User: The target is an HSP20 family protein from Thermoactinomycetaceae, possibly a single domain of it. Where does this minibinder sit on it?

Target sequence: MSKLWDGMERWNQLARMFLGDDFFEEMISVKNNTTLPNADVYHTKTEVIAVIDLPGIEDIKSIDVQIEGDKLVIKGAVTSPYQAYQVLLNERMKGSFQKVIPLGTMVSNKQPFARYRKGVLEIRIPKLKSDTKQKIKIHE

Starting binder: SEVAQARAILRAVRQNKAYLQGVRRQKATEIRLTTMRLADLESMRQTAKIKAQKASNRREIPRLRRLYALVEDLIGRLERWERFLEEWLRANS

In silico complex, binder last:
Amino acid sequence: MSKLWDGMERWNQLARMFLGDDFFEEMISVKNNTTLPNADVYHTKTEVIAVIDLPGIEDIKSIDVQIEGDKLVIKGAVTSPYQAYQVLLNERMKGSFQKVIPLGTMVSNKQPFARYRKGVLEIRIPKLKSDTKQKIKIHE
Amino acid sequence: SEVAQARAILRAVRQNKAYLQGVRRQKATEIRLTTMRLADLESMRQTAKIKAQKASNRREIPRLRRLYALVEDLIGRLERWERFLEEWLRANS
């Protein structure tokens, strides 16, 4: 048992009184449903570009990426080969995740381009030319 | 020392609280934008595509509100723990 663990037992008992026994599980749930994986979204005149950090994916075909109108839904799982070891610090994304990425505009699901390189998933999606109030057809 | 341990714990509490406050702001913005998008979709010609996107946005709002509520609860727990640690440190340092 580590010296740090032994010295912290009394503080851990107090922490459980204030935080509850489920606090760390709930924090992990928040991260997996809000923050991770990290992603940026960019707009050009004709495309939306989503850039997603997904380090350590051995088979990128296992990642499910779907366009839902003006949102990108990414689902997958990151497996850890270190589950047999004692954890001292636990900051990396692990397990199942789902992220809904707002694209800011309606997009076409025709001819999307996706490339995974050096742990980064880049997705380029053409915009629909009439999907904004200003760009939506008014001819009706 | 107990004082050094309490100070380290308080720093971690404040870091976690700051993180959750950022998430709370982000989810509040997402709820607002999703609600506005849903209203916008309702003003459009109701094609099958638009109807599908309305349904998607309608499902998203309660999911975002549940996350917001969870984050608020966690912030509250951290705030109570923080107040205890601050009082303990005042009494013991």
């Amino acid at each position: 048992m580590s010296k740090l663990w032994d010295g912290m037992e009394r503080w851990n008992q107090l922490a459980r009184m204030f935080l509850g026994d489920d606090f760390f599980e709930e924090m992990i749930s928040v991260k997996n449903n809000t923050t991770l994986p990290n992603a940026d979204v960019y707009h050009t005149k004709t495309e939306v570009i989503a850039v997603i950090d997904l380090p350590g994916i051995e088979d990128i075909k296992s990642i499910d990426v779907q366009i839902e109108g003006d949102k990108l839904v990414i689902k997958g799982a990151v497996t850890s080969p270190y589950q047999a070891y004692q954890v001292l610090l636990n900051e990396r994304m692990k397990g199942s995740f789902q992220k809904v990425i707002p694209l800011g505009t309606m997009v076409s699901n025709k001819q999307p381009f996706a490339r995974y390189r050096k742990g980064v998933l880049e997705i380029r999606i053409p915009k629909l030319k009439s999907d904004t109030k200003q760009k939506i057809k008014i001819h009706e | 020392s107990e004082v050094a341990q309490a100070r380290a714990i308080l720093r971690a509490v404040r870091q976690n609280k700051a993180y959750l406050q950022g998430v709370r702001r982000q989810k509040a913005t997402e709820i607002r934008l999703t609600t506005m998008r849903l209203a916008d979709l309702e003003s459009m010609r109701q094609t099958a595509k638009i109807k599908a996107q309305k349904a998607s946005n309608r499902r998203e709002i309660p999911r975002l509100r549940r996350l917001y509520a969870l984050v608020e609860d966690l912030i509250g727990r951290l705030e109570r723990w923080e107040r205890f640690l601050e009082e303990w440190l005042r009494a013991n340092s």

Model: Its two helices lie mainly against the target's helical N-terminal region. All structures and binding outcomes here are computed predictions, not measurements. Each mutant is compared with the template, the best binder so far.

User: What does R45E+W81F do to the binder?

Model: It is predicted to be tolerated, and the template stays. Loop residue E45 only grazes the target. In helix 2, the smaller F81 loses target W11 but still covers the hydrophobic L14, A15, F18 and L19.

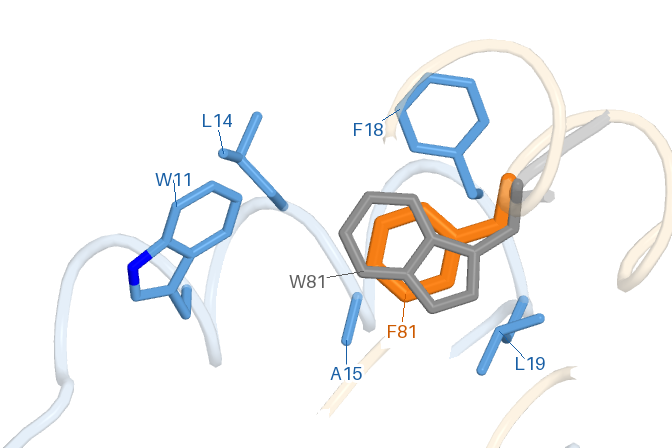
W81F near target W11, L14, A15, F18 and L19, with the old side chain gray, the new one orange and target residues blue. In every panel, a dashed line is a polar contact in that particular model; the discussion ignores those that don't recur across predictions.

User: And W88S, late in helix 2?

Model: The predicted effect is neutral. Serine gives up tryptophan's packing against target W11, which other binder residues may cover well enough.

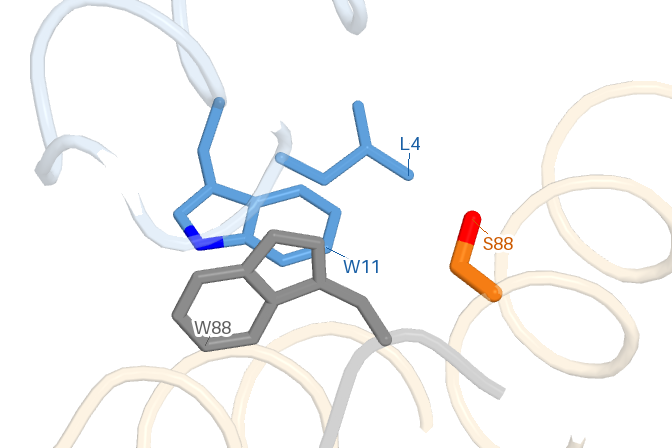
W88S beside target L4 and W11.

User: How about T34E+I50L?

Model: Predicted binding is about the same. Helix 1's E34 gains a salt bridge to target K71, but binder R37 also nears that lysine, and repulsion may offset the gain. Position 50, in helix 2, has no lasting contact either way.

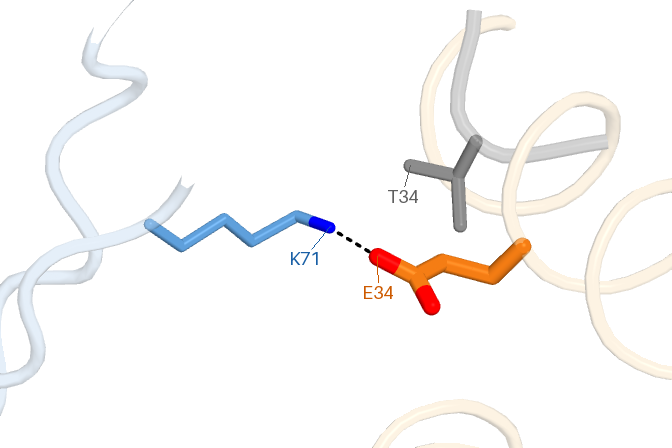
T34E with target K71.

User: What about R45E+Q53R?

Model: The pair is predicted to be tolerated. In helix 2, R53 rests against target M106 as glutamine does, while position 45 stays off the interface.

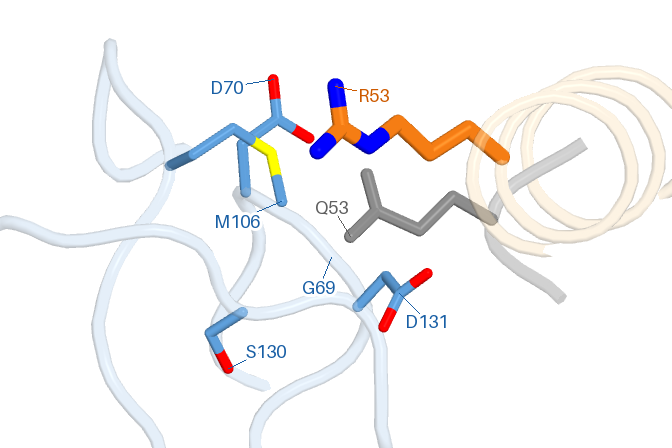
Q53R among target G69, D70, M106, S130 and D131.

User: Does reversing a helix 2 charge with R63E matter?

Model: Hardly, by prediction. Arginine only brushes target N33 and V100, so there seems little to lose when glutamate makes no stable contact.

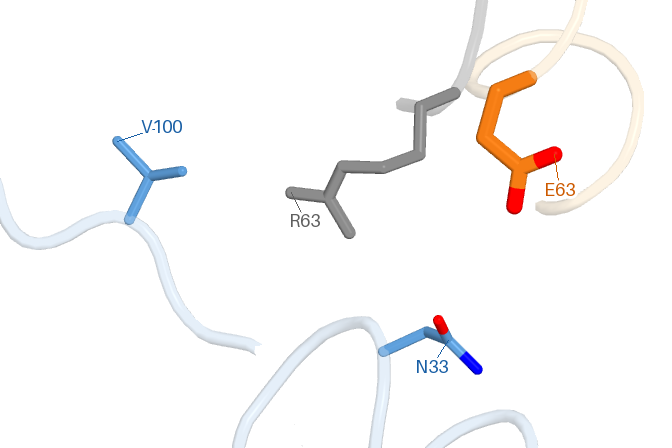
R63E near target N33 and V100.

User: And Y19F+R45Y?

Model: The predicted effect is negligible. Lacking a hydroxyl, helix 1's F19 loses the hydrogen bond and packing with target T35, but its ring stays on M27 and K31. Y45 finds no partner.

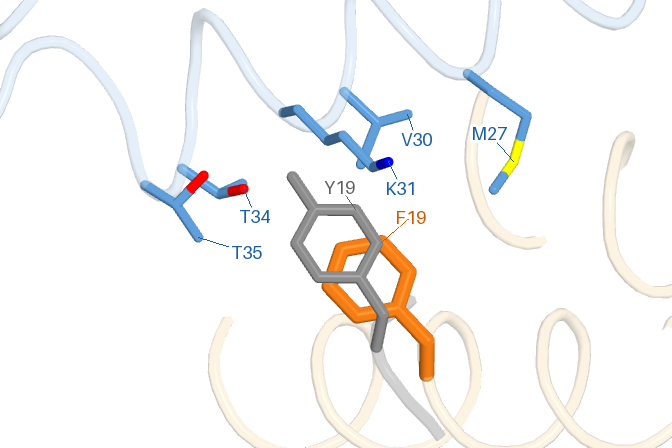
Y19F with target M27, V30, K31, T34 and T35.

User: What of Q5R+V23Y, both in helix 1?

Model: This mutant is predicted to bind about as tightly. R5 keeps packing against target M8 and W11 but drops glutamine's hydrogen bond. The larger Y23 spreads from target T34 to V30, N33 and T35, bonding to N33's backbone. Binder Y19 loses its M27 contact and T35 hydrogen bond, so gains and losses may cancel.

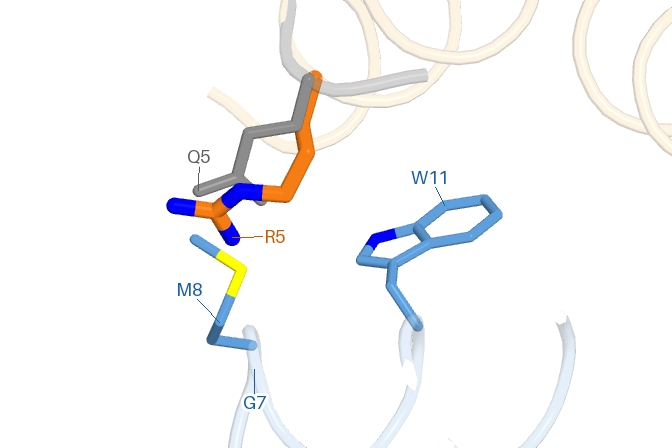
Q5R near target G7, M8 and W11, with the old binder superimposed on the new pose.

User: How does Y19W+R80M fare?

Model: Predicted binding holds level. The broader W19 keeps target M27 and K31, trading T35 for V30. Position 80, in helix 2, just skims target F18 with either side chain.

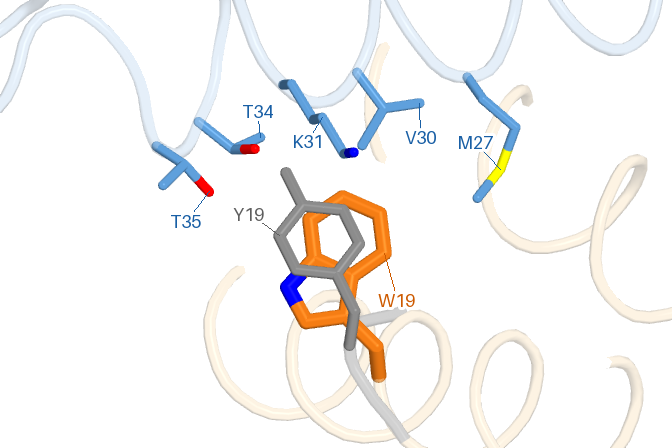
Y19W with target M27, V30, K31, T34 and T35.

User: And E2L+L70Q?

Model: It is predicted to be tolerated. At the start of helix 1, L2 forfeits a salt bridge to target R10. Helix 2's Q70 keeps leucine's contact with target V30, and its amide hydrogen-bonds to E26 and S29, suiting this partly polar patch.

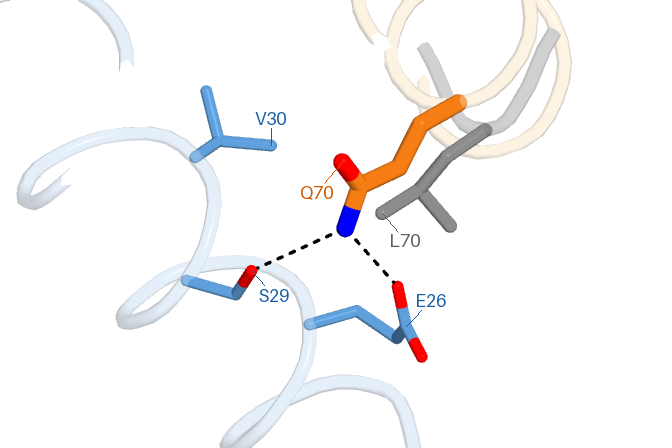
L70Q with target E26, S29 and V30.

User: What does W81F do alone?

Model: Its predicted effect is neutral. Again only the target W11 contact goes from this position, suggesting a smaller ring suffices. The starting binder remains the template.

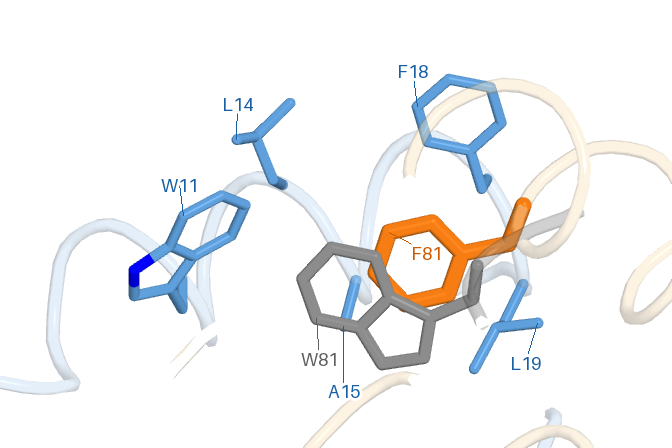
W81F among target W11, L14, A15, F18 and L19.

User: What about R37G+I50V?

Model: This mutant is predicted to bind more tightly and becomes the template. Helix 1's R37 gives up its salt bridge to target D70, and G37 forms a backbone-to-backbone hydrogen bond with target G104. Binder E30 now meets target P102, and binder V23 shifts from target T34 to V30. Removing the side chain may let the helix settle closer. V50 has no lasting contact, but neither mutation appears alone, so the credit cannot be divided.

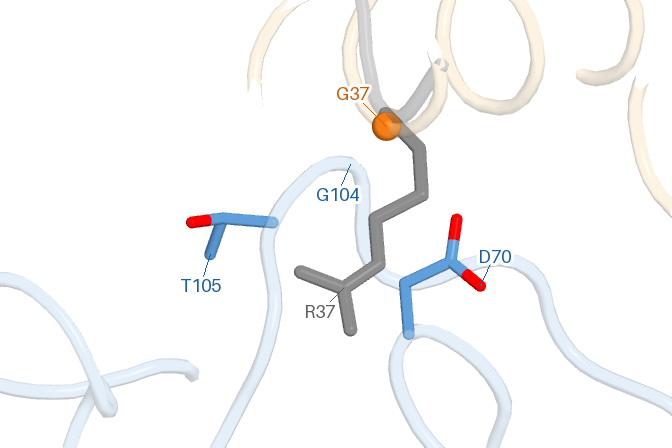
R37G near target D70, G104 and T105, with the old binder superimposed on the new pose.

User: And L41Q, in helix 1?

Model: Predicted binding is essentially unchanged. Glutamine keeps leucine's contact with target M106 and adds a hydrogen bond to D70, perhaps just repaying the cost of shedding water.

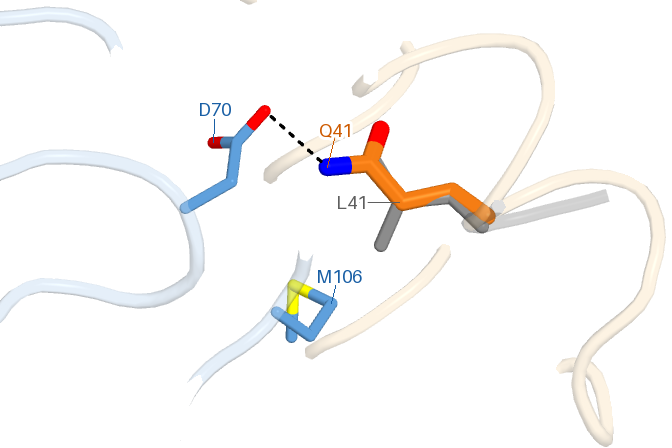
L41Q with target D70 and M106.

User: How about S43Q+L74R?

Model: It is predicted to bind more weakly and is dropped. Helix 1's Q43 loses serine's hydrogen bond to target K129. In helix 2, L74 packs against target F23 and E26; arginine keeps F23 and bonds to the backbone of D22, F23 and E25. A charge may suit this hydrophobic spot poorly, though either mutation could be responsible.

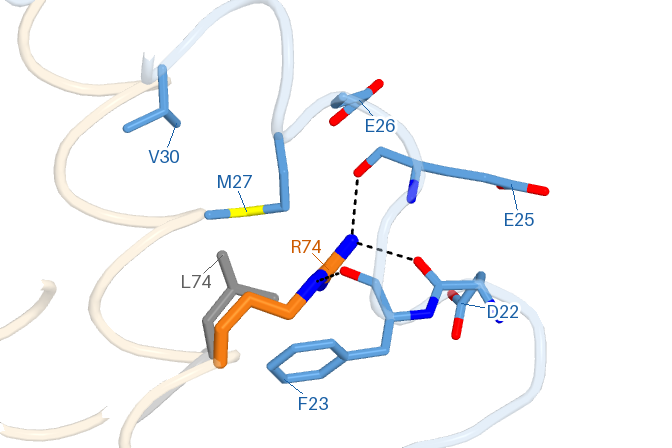
L74R among target D22, F23, E25, E26, M27 and V30.

User: What does Q53K+L70Q do?

Model: The predicted effect is neutral. In this template Q53 hydrogen-bonds to target D70, whereas lysine lies against G69 and M106. Q70 repeats its bonds to target E26 and S29.

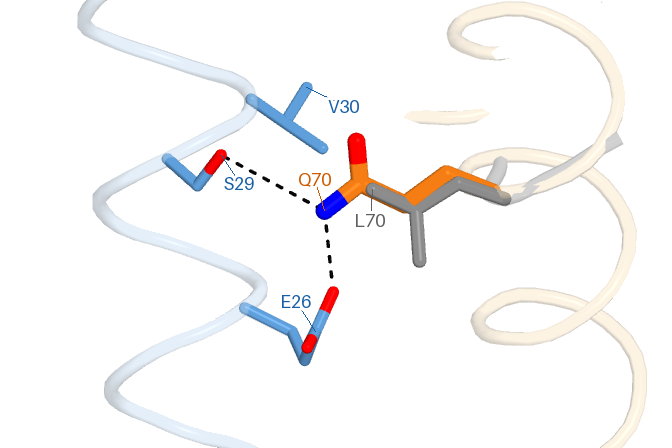
L70Q beside target E26, S29 and V30.

User: And R63D?

Model: It is predicted to be tolerated. The short aspartate loses the hydrogen bond R63 now makes to target N33. A new salt bridge from binder E60 to target K71 may compensate.

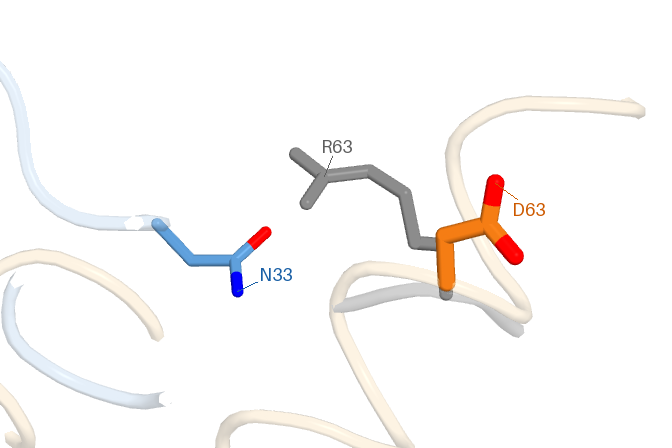
R63D near target N33.

User: What about L74F+L85H, both in helix 2?

Model: The pair is predicted to be severely damaging and is discarded. F74 keeps leucine's partners, target F23 and E26. The more polar H85 leaves target W11 and only grazes L14, while binder Q5 loses W11 and binder E2 loses target R10. This suggests the packing around W11 loosens, although the bulk of F74 could also contribute.

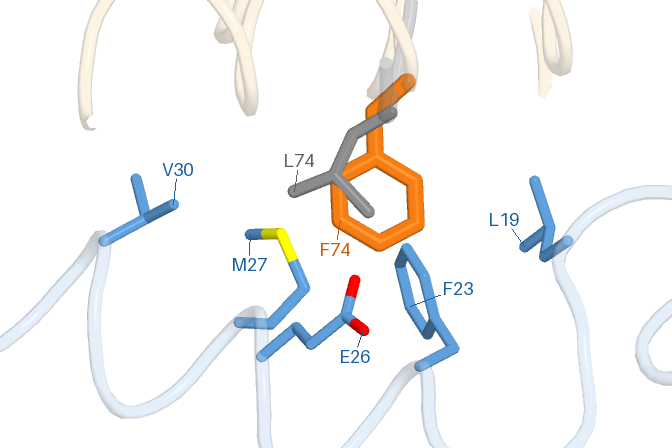
L74F among target L19, F23, E26, M27 and V30.

User: And Q53Y?

Model: The predicted effect is positive, and the mutation is kept. Tyrosine exchanges the hydrogen bond to target D70 for packing against E68, G69 and M106. Its flat, rigid ring probably covers this surface better than flexible glutamine, arginine or lysine. Farther off, binder R80 now packs against target F18.

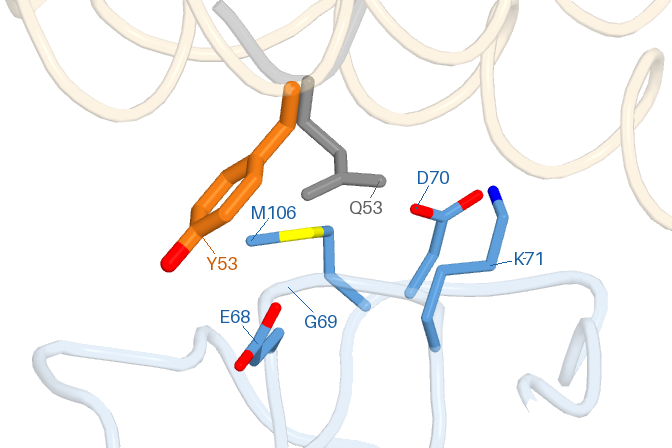
Q53Y with target E68, G69, D70, K71 and M106.

User: Which design is best overall?

Model: The one carrying R37G+I50V+Q53Y. It is predicted to bind far more tightly than the starting binder, with a confidently modelled interface.

Final binder: SEVAQARAILRAVRQNKAYLQGVRRQKATEIRLTTMGLADLESMRQTAKVKAYKASNRREIPRLRRLYALVEDLIGRLERWERFLEEWLRANS

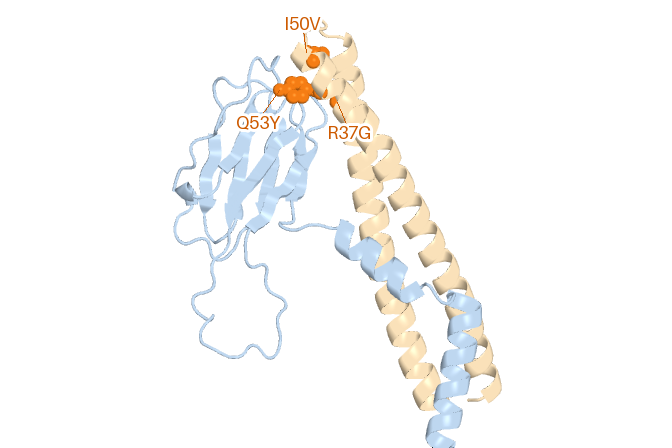
The final complex, with the target pale blue, the binder pale orange and side chains that differ from the start as orange spheres.

User: So what does this target want from a binder?

Model: The predictions favor hydrophobic cover for the target's helical stretch from W11 to V30, supplied by binder L74, L78, F84, L85 and rings at 19 and 81. At the other patch, they favor tyrosine at binder 53 against target E68, G69 and M106, and glycine at 37 beside target G104, seen only with I50V.

Binder positions 45, 63, 70 and 88 accept the substitutions tried, and added hydrogen bonds or salt bridges do not reliably help. The predictions argue against S43Q+L74R and especially L74F+L85H, so the cautious choice is to keep serine at 43 and leucine at 74 and 85.